The binder covers a largely hydrophobic patch on the IRE2-like serine/threonine-protein kinase/endoribonuclease. Leucine, valine and phenylalanine side chains lie on short target helices, bordered by polar residues and backbone groups available for hydrogen bonding. The binder is a 66-residue helical miniprotein. All structures and binding effects here are computed, not measured, and may be mistaken.

Target sequence: MLSTLPQARPSALQVLAHPLFWSTAKQLQFFQDVSDWLEKESEQGALVRALEAGGDKVVRDNWHQHISMPLQTDLRKFRSYRGTSVRDLLRAMRNKKHHYRELPATVRRALGPMPDSFVGYFTSRFPRLLLHTHRTMRSCASEGLFSSYYSPASKAMDLCQAARPVAKDGPL

Starting binder: SLDAARRRMRQILRRLINYPGAEGDEADARYLEDLLRRFDAAGGDRALFRELWRELVDFAIRFLSQ

A model of the two together, with the target as the first chain:
Amino acid sequence: MLSTLPQARPSALQVLAHPLFWSTAKQLQFFQDVSDWLEKESEQGALVRALEAGGDKVVRDNWHQHISMPLQTDLRKFRSYRGTSVRDLLRAMRNKKHHYRELPATVRRALGPMPDSFVGYFTSRFPRLLLHTHRTMRSCASEGLFSSYYSPASKAMDLCQAARPVAKDGPL
Amino acid sequence: SLDAARRRMRQILRRLINYPGAEGDEADARYLEDLLRRFDAAGGDRALFRELWRELVDFAIRFLSQ
């Protein structure tokens, strides 16, 4: 008697749960939740190190060089943002989201309306940011704050992608 | 609404076109750019939008399964 084993393939539902298919509002909330969480983590801790691993490609060497002049000028008022750090890019995004209504008009015009243009401003300039961050935070998937970002369909999709080779050190 | 769904599809297309995995496969990049061109040409046609959405989902299943 021959038996047929089911193949492990993503369904349309699993694909639609993938972060690239999230609404812009959900992507923005995810970035905020990640940055809030990372503020409680040690800079030398495993989670922050995992976020920064391969981060040069995420920030395209220095994320300050890839944002428009109004935002560059505004950020120079705050010397705490390291351009080589993914964590600091996420912190800058969270801070500008949090204080969006208080931003100078020139900065608000450059970022554009919430949520679509604001999120697009960063994700178009840093195309690896969303998936790099999502992969990094997988170790926190059981936390209540992150459970909606790592549904059963989403976790199955992550496993499919995790089977593909990656350019950096695999262990987190 | 159709307008909201069209905005979301365009966002997804732009995300996929810019995704580095697609850059590493020129056939995939060309397909996604063609899909975006056909999406723009379809305008507000509901039947064409549904077919283009199905193509996008089918691509994503194949792309993410590799």

The binder's first helix runs past target L20, F21 and T24, and its third lies against target A12, V15 and L16. Each design is compared with the baseline, the best sequence up to that point.

## Design 1: Positions 8, 18 and 66

R8N, N18M and Q66D together give a predicted loss. In the baseline, R8 hydrogen-bonds to the backbone of target F21, N18 grazes target P127, and Q66 has no stable contact. Asparagine may be too short to replace R8, but the variant cannot be placed reliably and the mutations are not separated.

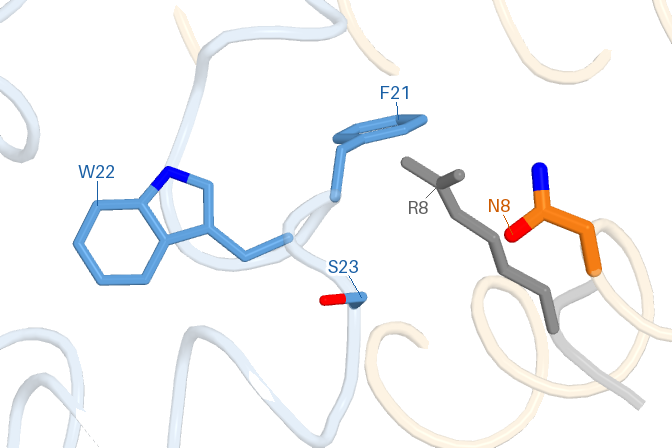
R8N near target F21, W22 and S23, with the old side chain gray, the new one orange and target residues blue. In every panel, a dashed line is a polar contact in that particular model; some don't hold up in repeat predictions, and the text doesn't count them.

## Design 2: Position 63

With F63Y alone, the binder is predicted to bind more weakly. F63, on the third helix, has no lasting target contact, and the variant's pose is uncertain. The contacts do not explain why an added hydroxyl matters.

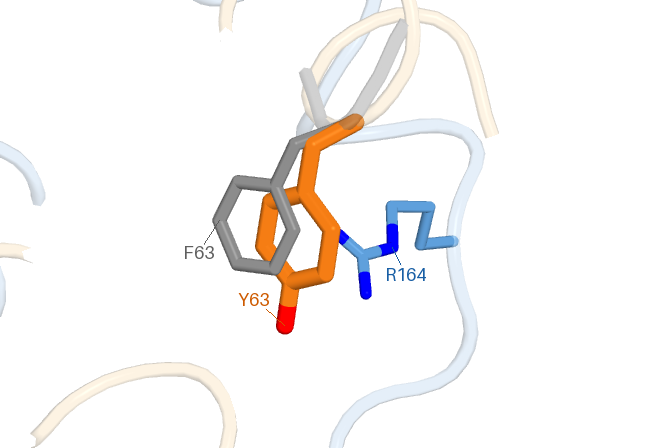
F63Y near target R164, overlaid on the earlier pose.

## Design 3: Positions 15, 63 and 66

Combining R15A, F63Y and Q66H brings a large predicted loss. R15 hydrogen-bonds to target T24 and the backbone of target L20 and W22, and also packs against L20. Alanine cannot supply those bonds, which may be why this fares worse than F63Y alone. Q66H could also contribute, and no reliable pose emerges.

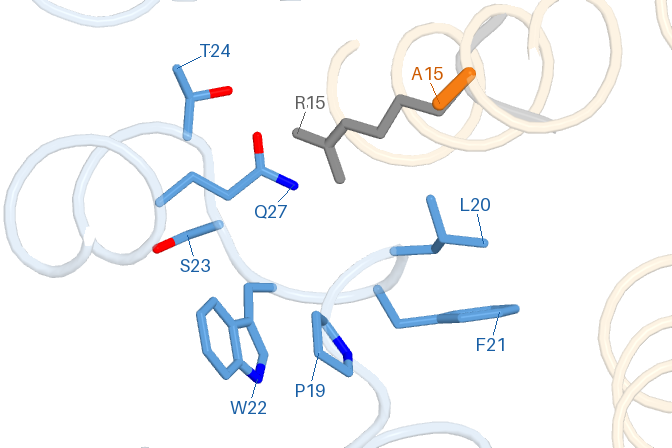
R15A near target L20, W22 and T24, overlaid on the earlier pose.

## Design 4: Positions 3, 11 and 15

D3A, Q11N and R15N leave predicted binding about the same. Q11 hydrogen-bonds to target T24 and D116; N11 packs against both and keeps the D116 bond. As the binder shifts, N15 trades the arginine's contacts for hydrogen bonds to target Q27 and T123, which may compensate. Position 3 stays off the interface.

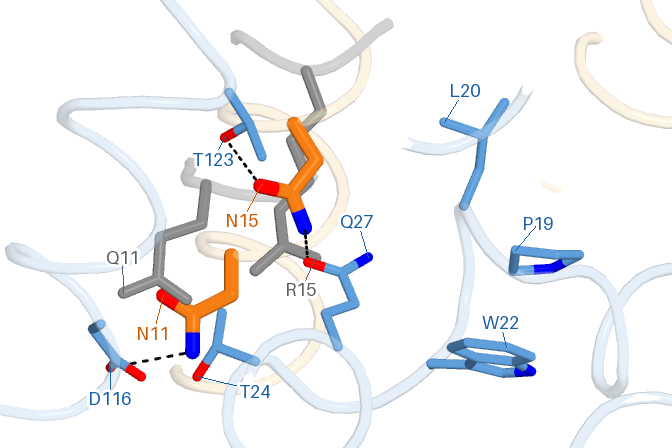
R15N and Q11N near target T24, Q27, D116 and T123.

## Design 5: Position 64

L64E is predicted to bind much more weakly. L64 rests against target V15 and H18. The variant has no dependable pose, but a carboxylate probably suits this spot poorly, since it would shed water to lie against a valine.

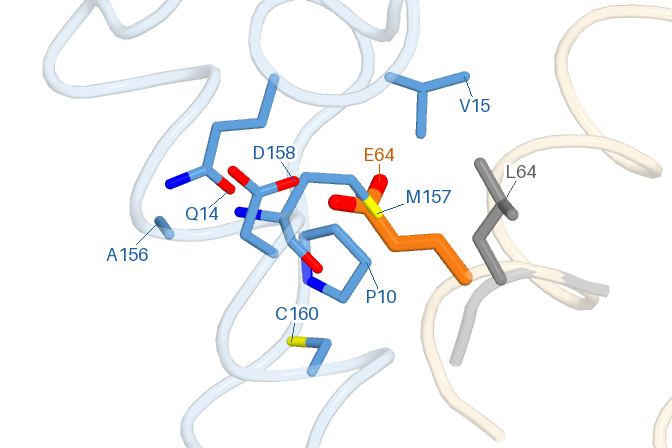
L64E near target P10, Q14 and V15, overlaid on the earlier pose.

## Design 6: Positions 12, 20 and 28

I12V, P20S and D28G produce a large predicted gain. The smaller V12 still packs on target F21, S20 gives up the proline's contact with target R128, and position 28, in the second helix, remains out of contact. The binder shifts, perhaps settling better, but these contacts do not account for the gain or single out a mutation. All three enter the baseline.

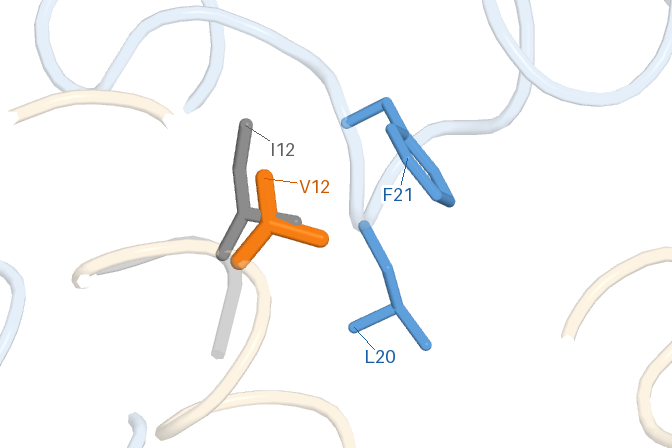
I12V beside target L20 and F21.

## Design 7: Positions 8, 15 and 18

For R8S, R15A and N18D, the result is a large predicted loss. S8 loses the arginine's bond to the target F21 backbone and its packing on target S23. A15 only brushes target L20, and D18 stays marginal near target P127. In the shifted pose, binder L16 reaches target L20, but Q11 loses both hydrogen bonds. Stripping so much of the first helix's polar network is the likely cause.

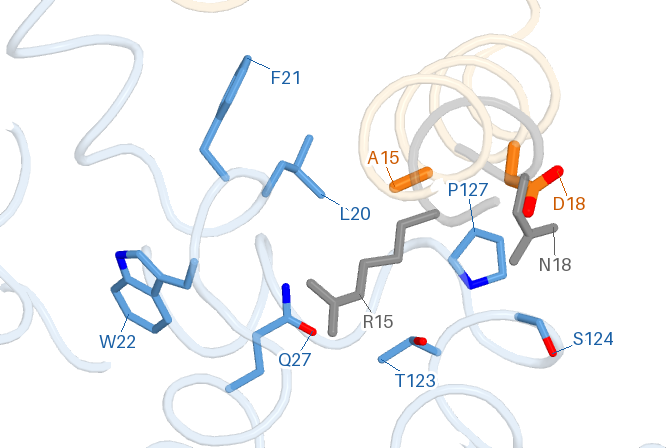
R15A and N18D near target L20, W22, S124 and P127.

## Design 8: Positions 15, 23 and 46

The design with R15Q, E23A and R46K is predicted to bind more weakly. Q15 bonds to target Q27 and T123 instead of the arginine's partners, A23 drops the salt bridge to target R128, and position 46 remains out of contact. The pose moves, leaving Q11 packed on target T24 without its hydrogen bonds. Design 4 tolerates a similar switch at position 15, so that alone may not explain the loss.

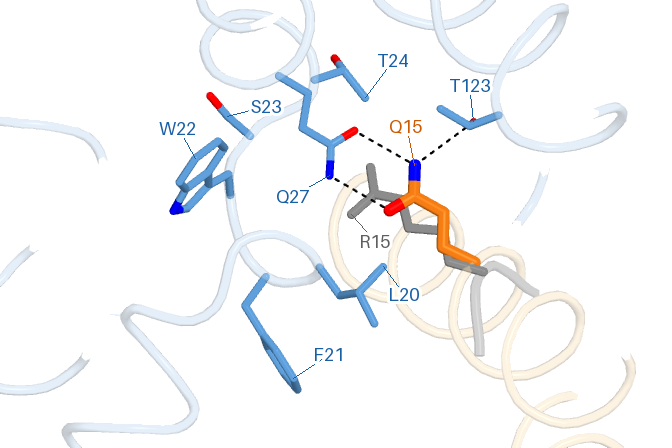
R15Q near target L20, T24, Q27 and T123.

## Design 9: Position 23

E23R makes little predicted difference. The salt bridge to target R128 disappears, and R23 scarcely meets that residue, while binder N18 now packs on target P127. The bridge appears dispensable, perhaps because water already competes for both charges.

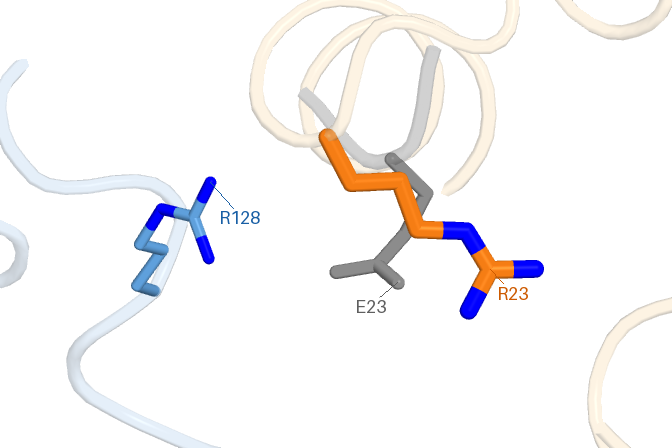
E23R beside target R128.

## Design 10: Positions 8, 12 and 20

A large predicted loss follows R8E, V12T and S20A. E8 leaves target F21 and S23 for a salt bridge with target K155, T12 brings a hydroxyl to the contact with F21, and position 20 stays free. Binder R15, L16 and R50 gain packing, but Q11 and R15 both lose their bonds to target T24. The new contacts seem a poor exchange for the hydrogen bonds around F21 and T24.

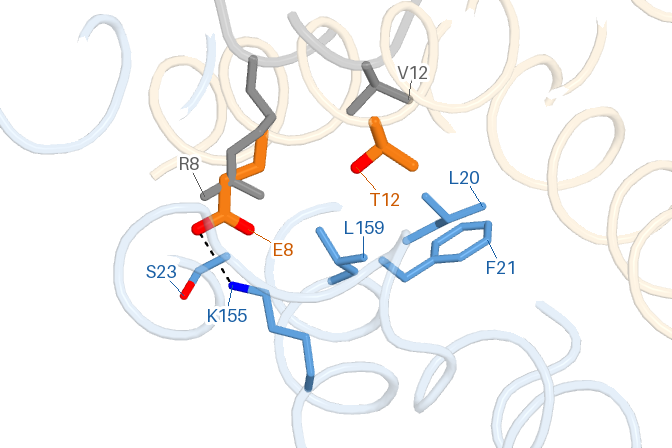
R8E and V12T near target F21, S23 and K155.

## Design 11: Positions 46, 49 and 65

R46W, F49E and S65D amount to a predicted loss. Positions 46 and 49 have no stable target contact before or after, and position 65 swaps faint contacts for another as the pose shifts. The interface offers no clear explanation, though a charge in place of F49 might disturb the binder's own packing.

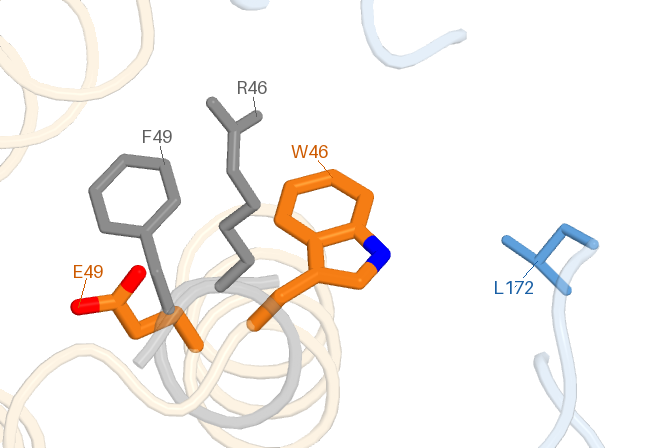
R46W and F49E near target L172.

## Design 12: Positions 18, 53 and 65

With N18S, W53I and S65N, the binder is predicted to bind far more weakly. W53 packs on target L16 and F21, whereas I53 reaches neither. Positions 18 and 65 stay peripheral. The binder moves, and Q11 and R15 lose their bonds to target T24. Losing the broad indole ring is the most plausible cause, though it is not tested alone.

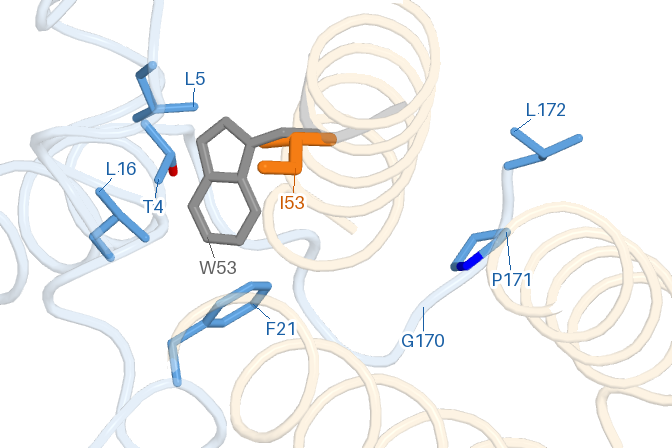
W53I near target L16 and F21.

## Design 13: Position 16

L16F gives a predicted gain. The leucine packs on target F21 only, while the phenylalanine covers both L20 and F21. The larger ring probably buries more of this hydrophobic patch. F16 joins the baseline.

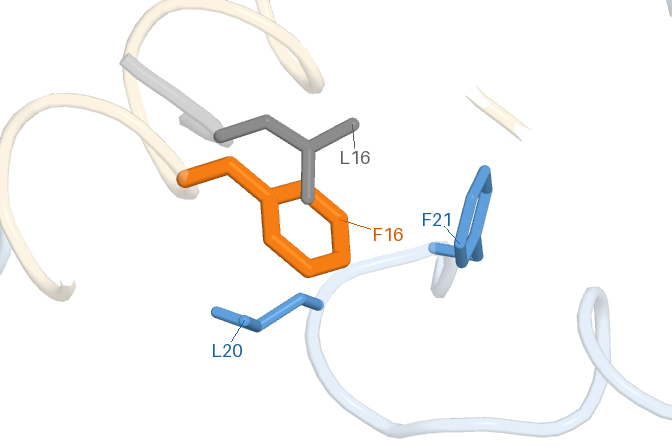
L16F beside target L20 and F21.

## Design 14: Positions 8, 22 and 23

The binder carrying R8H, A22V and E23R is predicted to bind more tightly. H8 keeps the hydrogen bond to the target F21 backbone. A22 packs on target P127 and bonds through its backbone to target R128; V22 packs on both without that bond. R23 gives up the salt bridge, and the shifted pose brings binder I61 against target A12. Better packing may explain the gain, particularly as E23R alone was neutral. All three are carried forward.

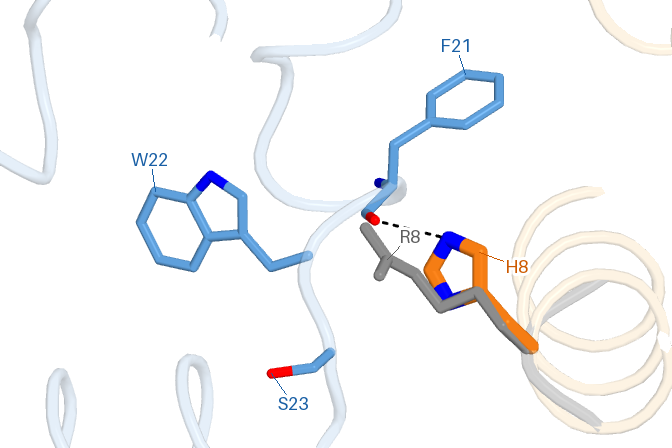
R8H near target F21, W22 and S23, with the old binder overlaid on the new pose.

## Design 15: Position 18

Predicted binding is essentially unchanged by N18L. The asparagine skims target T123, S124 and P127, and the leucine packs on the latter two in a shifted pose. Extra contact at this edge seems to add little.

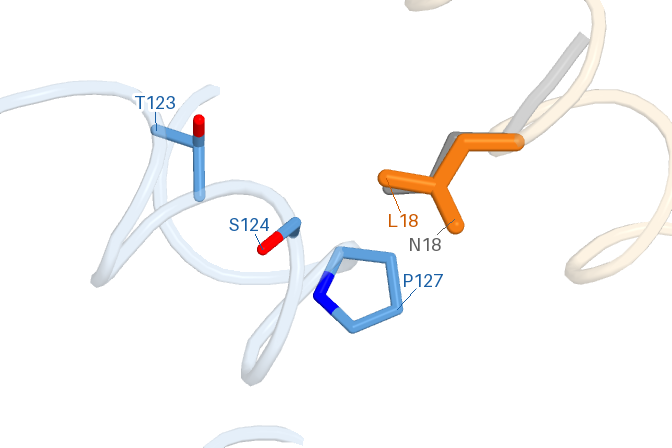
N18L beside target T123, S124 and P127.

## Design 16: Positions 16, 57 and 65

F16H, V57M and S65M lead to a large predicted loss. H16 still lies on target L20 and F21. M57 extends beyond target A12 to V15, L16 and F21, and M65 adds target P10 to its contact with R9. As the pose shifts, V22 gains a backbone bond to target R128, but I61 leaves target A12. Despite the broader contact, histidine may be too polar here, or methionine may crowd the interface.

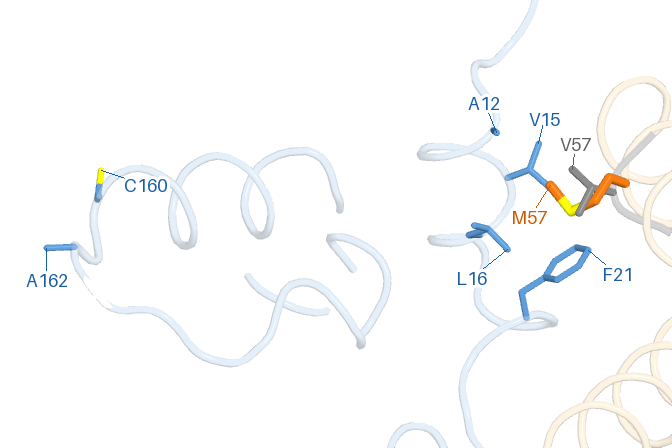
V57M near target A12, V15, L16 and F21.

## Design 17: Position 14

R14K has no appreciable predicted effect. Neither side chain holds a target contact, and the swap preserves the positive charge on the first helix.

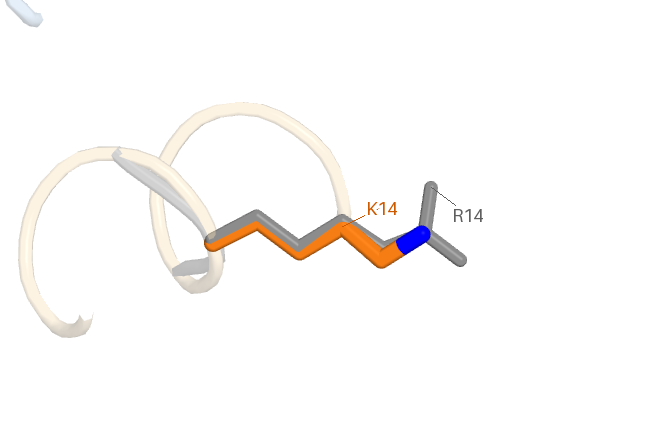
R14K with the old binder overlaid on the new pose and no target residue close enough to draw.

## Design 18: Positions 13, 14 and 15

L13I, R14K and R15N are predicted to bind about as well as the baseline. Positions 13 and 14 stay off the target. N15 keeps the packing and backbone bond at target L20 but loses the bonds to target W22 and T24. In the shifted pose, Q11 trades its hydrogen bonds for packing on T24. The polar network evidently tolerates some rearrangement.

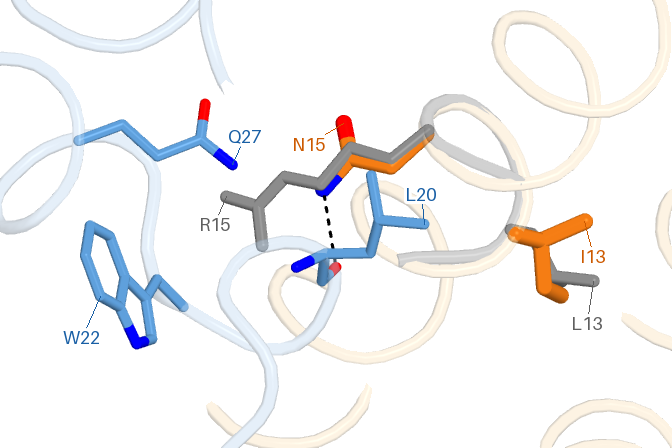
R15N and L13I near target L20, W22 and Q27, with the old binder overlaid on the new pose.

## Design 19: Positions 16, 47 and 51

With F16L, A47V and E51K, predicted binding holds roughly steady. Binder L16 keeps target F21 but loses L20, and positions 47 and 51 make no stable contact. The pose shifts, adding hydrogen bonds from R15 to target Q27 and from N18 to the target T123 backbone. These may offset the smaller side chain, so phenylalanine's advantage seems to depend on context.

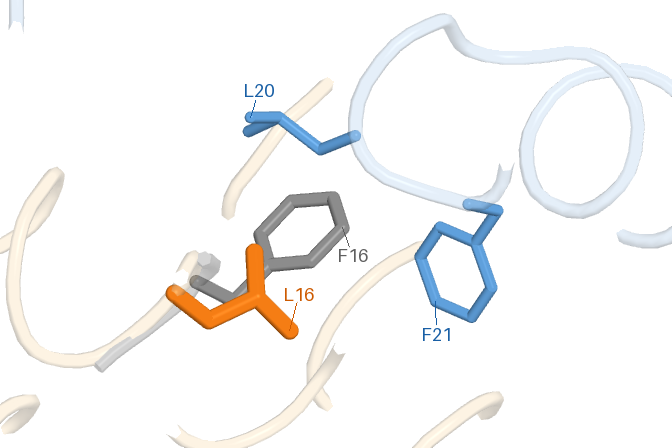
F16L beside target L20 and F21.

## What the target favors

The best design is design 14, which carries R8H, I12V, L16F, P20S, A22V, E23R and D28G. It is predicted to bind much more tightly than the start, with a confidently modelled interface.

Final binder: SLDAARRHMRQVLRRFINYSGVRGDEAGARYLEDLLRRFDAAGGDRALFRELWRELVDFAIRFLSQ

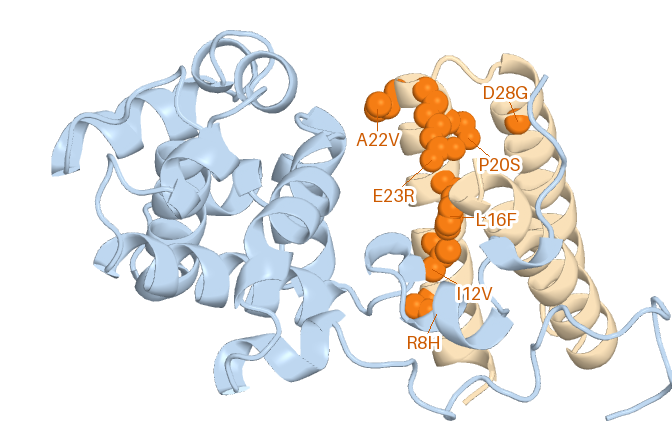
The final complex, with the target pale blue, the binder pale orange and side chains that differ from the start as orange spheres.

The predictions favor hydrophobic coverage of target F21 and its neighbors. Binder V12, F16, W53 and A60 surround that ring, with a large aromatic apparently preferred at 53 and phenylalanine helpful, though not always needed, at 16. Binder V57, I61 and L64 cover target A12, V15 and H18, while Y19 and V22 supply nonpolar packing at target L131, P127 and R128.

Beside this core, the models favor hydrogen-bond donors: histidine or arginine at binder position 8 for the target F21 backbone, glutamine at 11 for target T24 and D116, and arginine at 15 for target L20, W22 and T24. Asparagine is tolerated at 11 and 15 in the combinations tried.

The clearest things to avoid, by prediction, are glutamate at binder position 64 and tyrosine at 63. Alanine at 15, short or acidic residues at 8, isoleucine at 53, polar residues at 12 or 16, and methionine at 57 are also suspect, though each appears only alongside other mutations. Neither a salt bridge to target R128 nor extra packing from binder position 18 offers a clear predicted benefit.